The starting design was a 90-residue minibinder set against an SMP-30/gluconolactonase/LRE family protein from Neobacillus, possibly a single domain of it. All structures were modelled, and every verdict on binding is a prediction drawn from a computed interface rather than a measurement.

Target sequence: MTRERTTIVDSYDGKPLNGLNDLIFDQSGGLYFTEPMGSSATKPVGRVFYLPPNNREPILFLEGIAYPNGIAISANGQRVYISEFATNRIISVPSKEAKDARETPFCLRSI

Starting binder sequence: MKIRKNKDGRVEIIFDDEEFKEFNKLKKEYKGKKVKNLEEFIEFVDSGDVPPAIKKFANKMQKFYKKYENNPTVRDAIDDFIALFMLPPP

Computed backbone of the complex, before any changes:
């Protein structure tokens, strides 16, 4: 999924992924990537996807984002940061790993 | 600059237009070492001859860090934002 100068796969599972911009791997080898195209402050249709490490189906991680330009993960893997270019903000949310731990008190981590 | 805490642990750091331009300019011009949190960033700022804009940014972040002293989610977000701010561009 990673490319030199942000070259991104532009289709998945028969649906076009348009305008993918940035990506990052978590410590488990899962992949976050942003889809900013077609979004703006008044039309916040940007999305962030997560692809689990042993899976070919991306999961919708965030939506309703006004041009998600950059993405990063905290050093402990518990928070994801998305720069929202159209609104001059940085959004911090719990990571997929952190959300899974909260929904499953058994504390099962993604493989 | 504003910090907003939403439901489900979402934290937003919101810049006005001028702050956002300055932030992006500082990100491109930052030549310091990698830091892990605000404390390390402040140590760098205090130990070096840094541009006034970087010192102003550090002071602003310290102010928010103190304001949210009883909110670990916000303080963690500030620390992680500083760490990510200091990463070189890809």
């Amino acid at each position: 999924m990673t490319r030199e100068r942000t070259t991104i796969v532009d289709s998945y599972d028969g649906k076009p992924l348009n305008g993918l911009n940035d990506l990052i791997f978590d410590q488990s080898g899962g992949l976050y990537f942003t889809e900013p195209m077609g979004s703006s402050a008044t039309k916040p249709v940007g999305r962030v996807f997560y692809l689990p490490p042993n899976n070919r189906e991306p999961i919708l991680f965030l939506e309703g984002i006004a041009y998600p330009n950059g993405i990063a993960i905290s050093a402990n893997g518990q928070r994801v940061y998305i720069s929202e270019f159209a609104t001059n903000r940085i959004i911090s949310v719990p990571s997929k790993e952190a959300k899974d731990a909260r929904e499953t008190p058994f504390c099962l981590r993604s493989i | 600059m504003k910090i907003r805490k939403n439901k489900d642990g979402r934290v937003e750091i919101i810049f006005d237009d001028e702050e956002f331009k300055e932030f992006n300019k500082l990100k491109k011009e930052y030549k310091g070492k990698k830091v892990k949190n605000l404390e390390e960033f402040i140590e760098f700022v205090d130990s070096g001859d840094v541009p006034p804009a970087i010192k102003k940014f550090a002071n602003k972040m310290q102010k928010f860090y103190k304001k949210y002293e009883n909110n670990p989610t916000v303080r963690d977000a500030i620390d992680d934002f500083i760490a990510l701010f200091m990463l070189p561009p890809p």

The binder's second strand lay alongside a target strand, with V11, I13 and F15 forming backbone hydrogen bonds to the target's S92, I90 and N88, respectively. Binder E12 made a salt bridge with target R89, which also lay near the like charges of binder R4 and R10. From the binder's first helix, D17 and F20 met target N88. From its fourth, D80, F81 and L84 rested on a patch formed by target A72, Y81 and I90. Each design below mutated the baseline, the best binder up to that point, and was compared with it.

## Design 1: F20M

F20, in the first helix, packed against target N88 and was replaced by methionine. The variant's predicted grip on the target tightened, and F20M was carried forward. M20 still lay against N88. A flexible side chain may have fitted this small polar residue more comfortably than a rigid ring, although the contacts showed no difference.

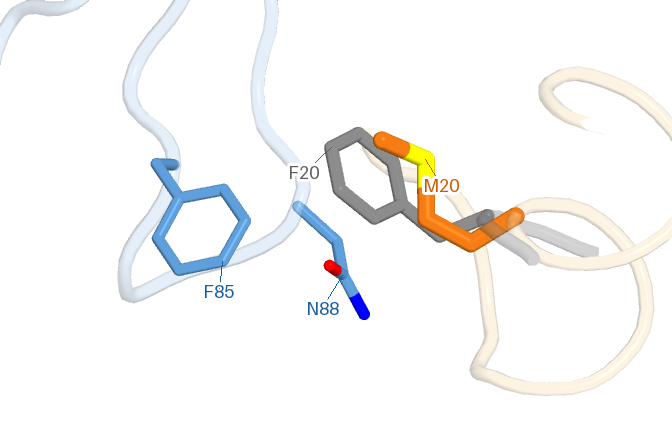
F20M near target F85 and N88, with the old side chain gray, the new one orange and target residues blue. Only one of the repeated predictions is pictured each time, with dashes for its possible hydrogen bonds; some don't hold up in repeat predictions, and the text doesn't count them.

## Design 2: I13F

I13, in the second strand, shared a backbone hydrogen bond with target I90. Relative to the baseline, I13F greatly strengthened the predicted association and was kept. F13 made the same bond and no new steady contact, so the cause was uncertain. The larger hydrophobic ring perhaps supported the strand better near target Y81 and I90.

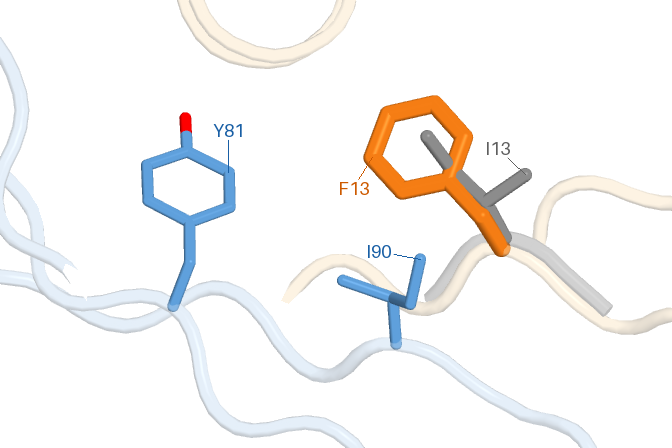
I13F beside target Y81 and I90.

## Design 3: T73Y

T73, in the fourth helix, only grazed target R79. With tyrosine in its place, predicted binding deteriorated sharply. Y73 packed against and hydrogen-bonded to target R102, and binder A77 gained a backbone hydrogen bond to target Y81. These additions did not explain the loss, though the ring may have been too bulky for the site.

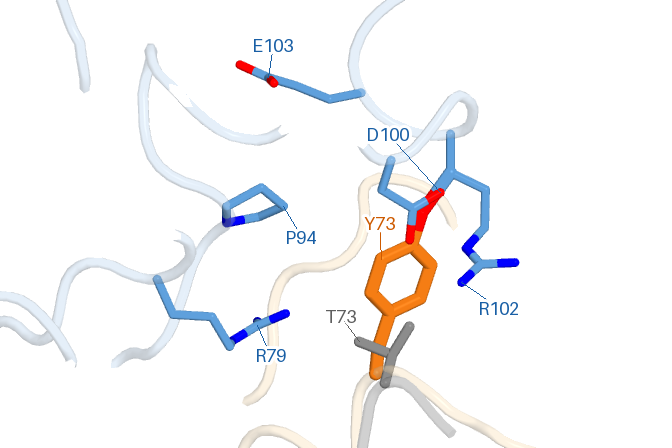
T73Y with target residues including R79, P94 and R102.

## Design 4: D80W

D80, in the fourth helix, lay against target S74 and Y81 and hydrogen-bonded to the latter. With D80W, affinity was expected to fall steeply. W80 packed on target A72 and Y81 without that bond, the pose shifted, and binder L84 lost its hold on the same residues. Tryptophan probably displaced the helix by occupying its neighbour's space.

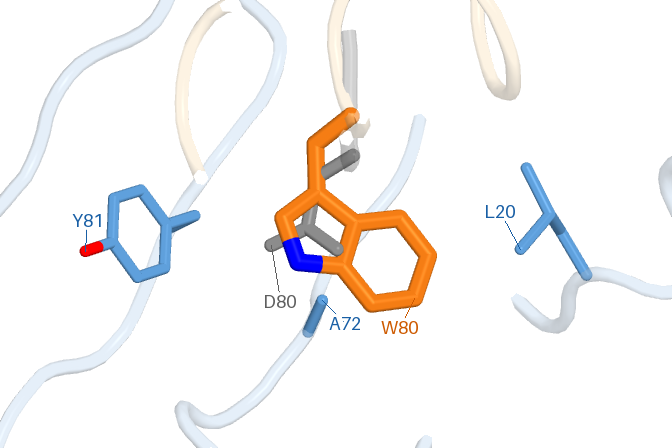
D80W near target L20, A72 and Y81, with the old binder overlaid on the new pose.

## Design 5: G9D, R10E, E12Y and A77K

Binder G9, in a loop, made a backbone hydrogen bond to target R79. In the second strand, R10 packed on target I91 and V93, while E12 paired with target R89. A77, in the fourth helix, brushed target Y81 and S92. Together, G9D, R10E, E12Y and A77K severely weakened predicted binding, and the complex could not be modelled with confidence. Removing the salt bridge or crowding the helix could have contributed, but no single mutation could be blamed.

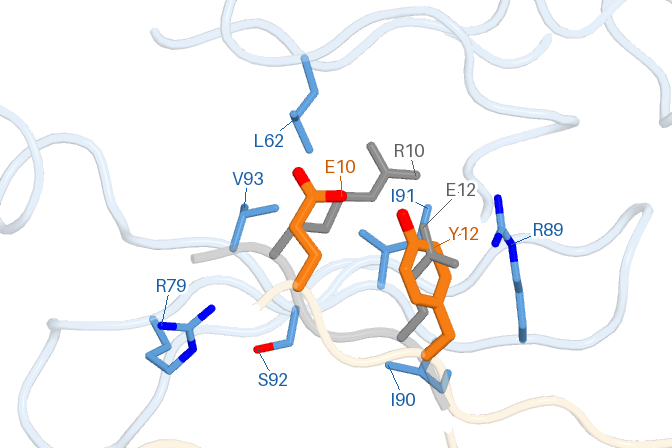
R10E and E12Y with target residues including R89, I91 and V93.

## Design 6: A77F

A77, with its light touch on target Y81 and S92, was next mutated alone. Carrying A77F, the binder was greatly impaired in predicted binding. F77 packed on target Y81 and I90, but binder F15 lost its packing on target N88, and binder L84 left target A72. The ring seemed to wedge into a space better suited to a methyl group.

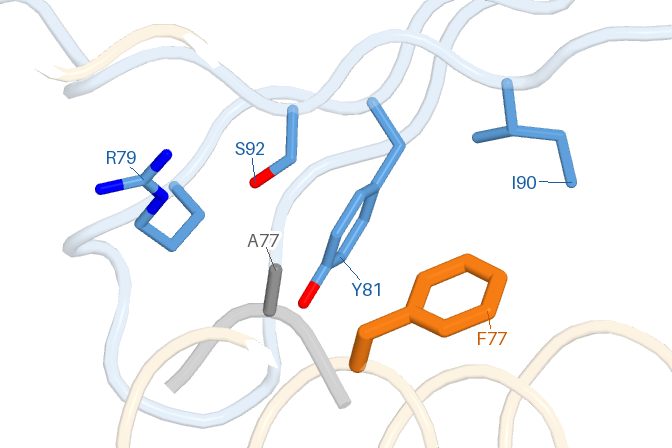
A77F among target R79, Y81, I90 and S92.

## Design 7: L84F

L84, further along the fourth helix, rested on target A72 and Y81. On substitution with phenylalanine, the modelled grip loosened. F84 retained both partners and reached target I73, while binder F13 packed on target I90. Broader contact brought no benefit, possibly because a stiff ring kept the helix from seating closely.

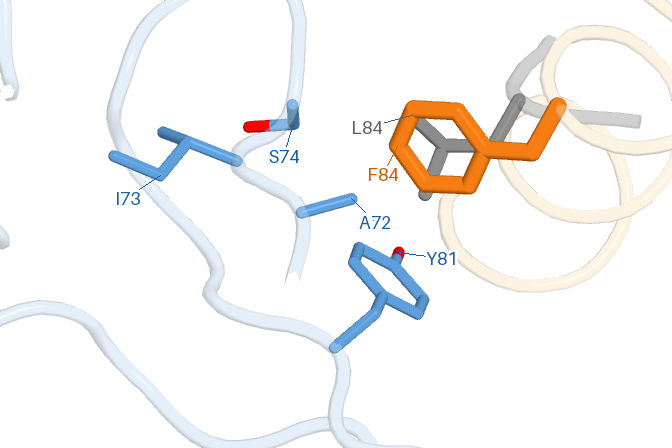
L84F beside target A72, I73, S74 and Y81.

## Design 8: D80A

Alanine replaced D80, the partner of target S74 and Y81. Relative to the baseline, D80A weakened the predicted association. The pose shifted, and A80 packed on target Y81 and I90 but made no hydrogen bond. Since both a large and a small replacement had lost the bond to Y81 and fared worse, a polar contact here probably helped to position the helix.

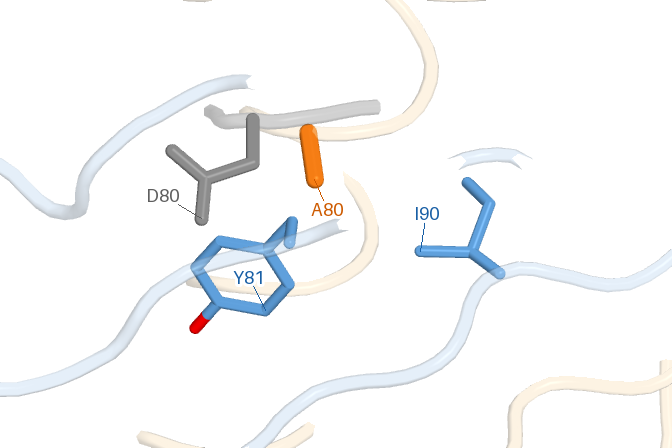
D80A near target Y81 and I90, with the old binder overlaid on the new pose.

## Design 9: E12D

E12, in the second strand, both packed against target R89 and formed a salt bridge with it. When it was shortened to aspartate, predicted binding held roughly steady, and the baseline stood. D12 kept the salt bridge without the packing, suggesting that charge mattered more than length.

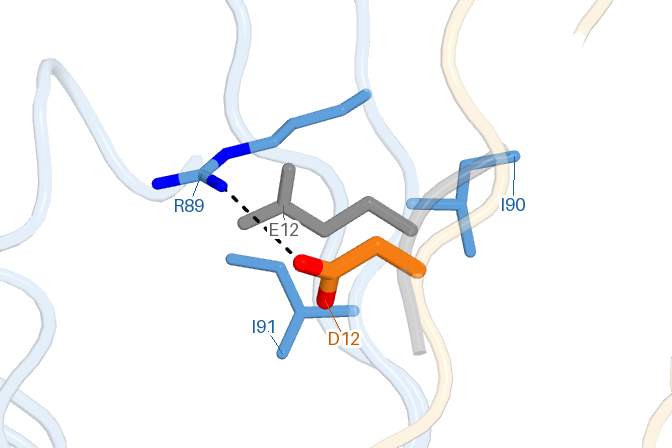
E12D beside target R89, I90 and I91.

## Design 10: V11L

V11 joined the second strand to target S92 through a backbone hydrogen bond. With V11L, affinity was predicted to drop markedly. L11 kept the bond and added packing on S92, so the contacts offered no clear cause. Valine, branched close to the backbone, favors strand geometry and may have suited this spot better than the longer leucine.

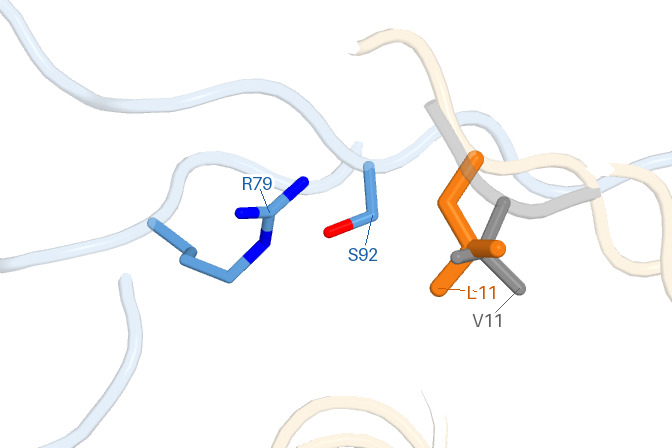
V11L near target R79 and S92.

## Design 11: P90Q

P90, the binder's C-terminal residue, had no lasting contact with the target. P90Q left predicted binding essentially as it was and was not retained. Q90 found no steady partner either, consistent with a loop end that contributed little.

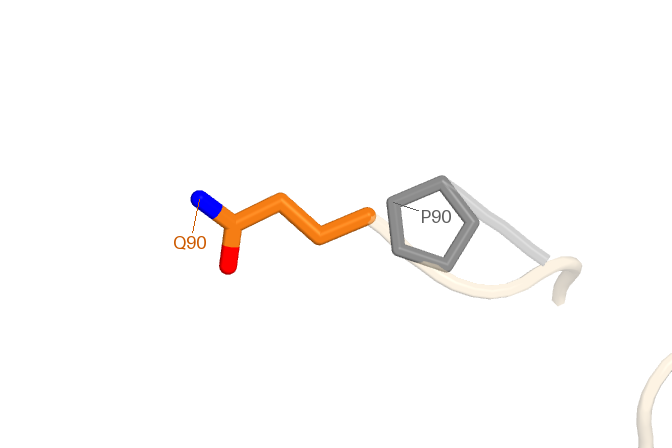
P90Q, with no target residue close enough to be drawn.

## Design 12: E22A

E22, in the first helix, made no persistent contact with the target. Carrying E22A, the binder was impaired in predicted binding. A22 also stayed clear of the target, while binder F85 gained packing on target A72 and Y81. The contacts left the decline unexplained, and any effect was presumably indirect.

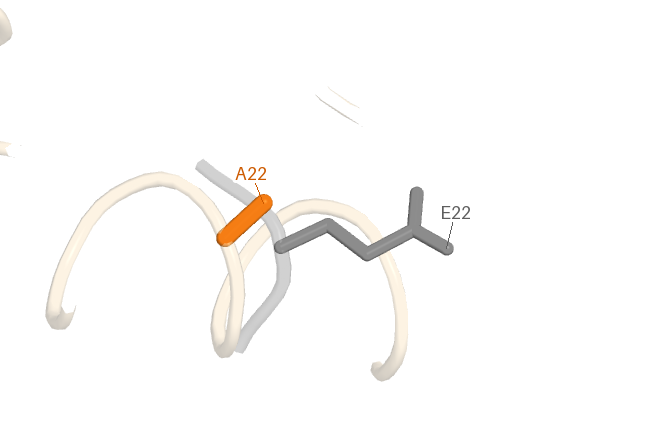
E22A, with no target residue near enough to appear.

## Design 13: F81W

Binder F81, in the fourth helix, packed on target I90. With tryptophan there, the computed grip loosened greatly. W81 still met I90, and binder F13 and F15 gained packing on it, but binder F85 lost its own. The larger ring probably disturbed the fit of the aromatic cluster around this isoleucine.

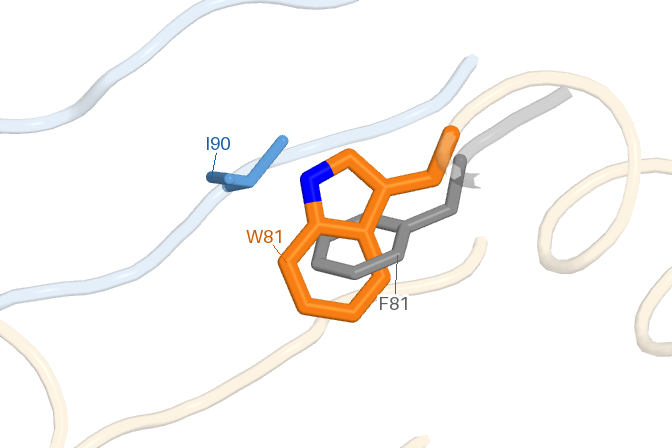
F81W against target I90.

## Design 14: K56R, K66E, D80G and L84A

K56 and K66, in the third helix, had no steady target contacts. In the fourth, D80 met target S74 and Y81, and L84 covered target A72 and Y81. Relative to the baseline, K56R, K66E, D80G and L84A together strengthened the predicted association, and all were carried forward.

R56 and E66 remained off the interface. G80 hydrogen-bonded to target Y81 through its backbone, and A84 packed on target I90. Binder A77 gained packing on target R79 and a backbone hydrogen bond to Y81, while binder F15 reached target I90 and binder I14 left target R89. Smaller side chains may have let the helix settle closer, restoring through the backbone the polar contact that D80A had lacked. No mutation was isolated, however, so the gain belonged to the set.

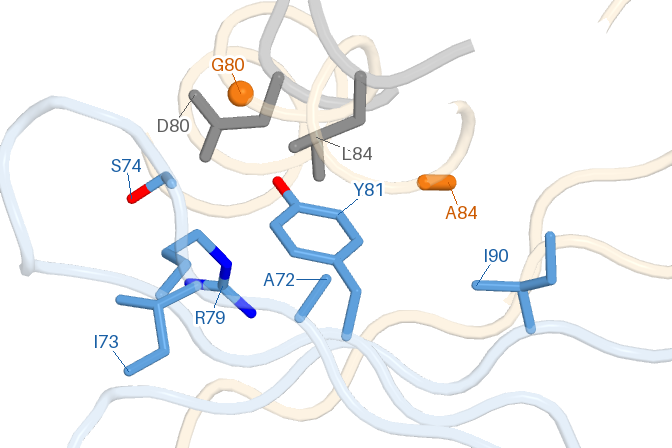
D80G and L84A with target residues including A72, S74, Y81 and I90.

## Design 15: V11D

On the new baseline, V11 still made its backbone hydrogen bond to target S92. With aspartate there, predicted binding deteriorated badly. The bond disappeared, the pose shifted, and D11 merely brushed target F106. Binder K34 gained a salt bridge with target D22, but binder D17 lost its hydrogen bond to target N88. Aspartate, charged and a poor strand former, probably undermined the pairing.

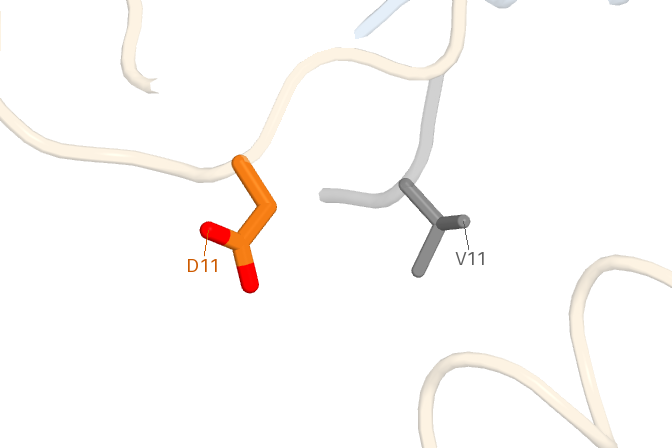
V11D, with the old binder overlaid on the new pose and no target residue close enough to be drawn.

## Design 16: G9E

G9, in the loop before the second strand, hydrogen-bonded through its backbone to target R79. With G9E, affinity was expected to stay about the same, and the mutation was not kept. E9 preserved the bond, packed on target P94 and formed a salt bridge with target R102. The cost of desolvating and ordering a glutamate may have offset these additions.

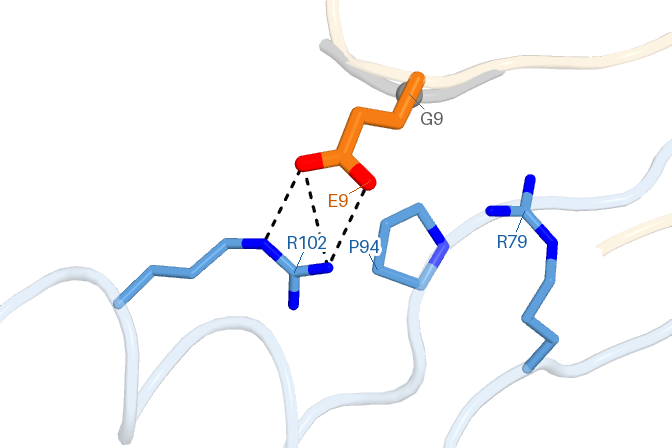
G9E with target R79, P94 and R102.

## Design 17: K36T

K36, in a binder loop, leaned on target A75. K36T left modelled binding much as it was, so lysine remained. T36 touched the same alanine, implying that this contact needed neither a long side chain nor a positive charge.

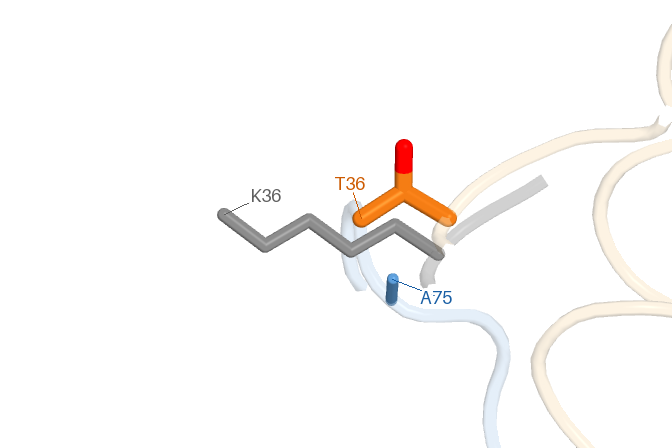
K36T beside target A75.

## Design 18: F13N

F13 shared the second strand's backbone hydrogen bond with target I90. Carrying F13N, the binder was severely impaired in predicted binding. N13 kept the bond, but the pose shifted, binder F15 lost its packing on target N88 and I90, and binder A77 left target R79. As with I13F, the result suggested that hydrophobic bulk here supported the surrounding interface.

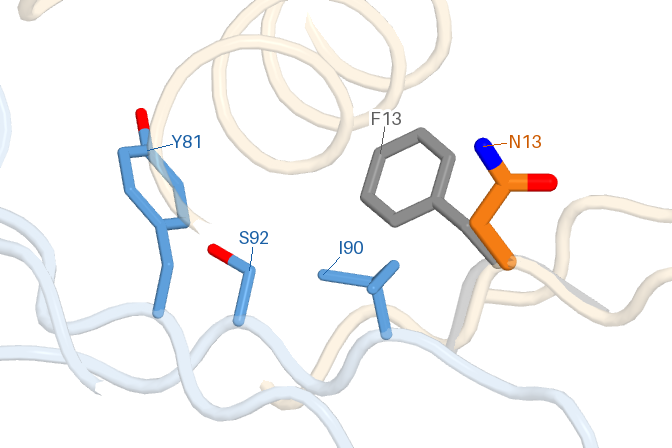
F13N near target Y81, I90 and S92, with the old binder overlaid on the new pose.

## The final binder and what the target favored

The best binder overall was design 14, carrying I13F, F20M, K56R, K66E, D80G and L84A. It was predicted to bind far better than the start, with a confidently modelled interface.

Final binder sequence: MKIRKNKDGRVEFIFDDEEMKEFNKLKKEYKGKKVKNLEEFIEFVDSGDVPPAIKRFANKMQKFYEKYENNPTVRDAIDGFIAAFMLPPP

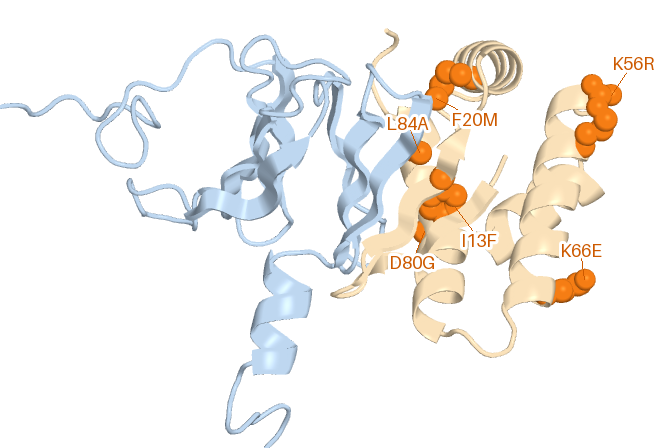
The whole final complex, with the target pale blue, the binder pale orange and side chains that differ from the start as orange spheres.

The predictions favored a binder strand paired with target N88, I90 and S92, with valine at binder position 11 and phenylalanine at 13. An acidic residue of either length served at position 12, opposite target R89, and methionine at 20 was preferred to phenylalanine against target N88.

Over target Y81 and I90, they favored a close-lying helix with small residues at binder positions 73 and 77, phenylalanine at 81, and a hydrogen bond from position 80 to target Y81. Glycine at 80 and alanine at 84 suited this arrangement, though they were tested only within a larger set. Binder positions 9, 36 and 90 tolerated their individual substitutions without predicted gain.

The changes to avoid were larger aromatic residues along the fourth helix, leucine or aspartate at binder position 11, asparagine at 13, and alanine at 22 or, on its own, at 80. Extra contacts alone were a poor guide to predicted affinity, which appeared to depend more on keeping strand and helix seated together.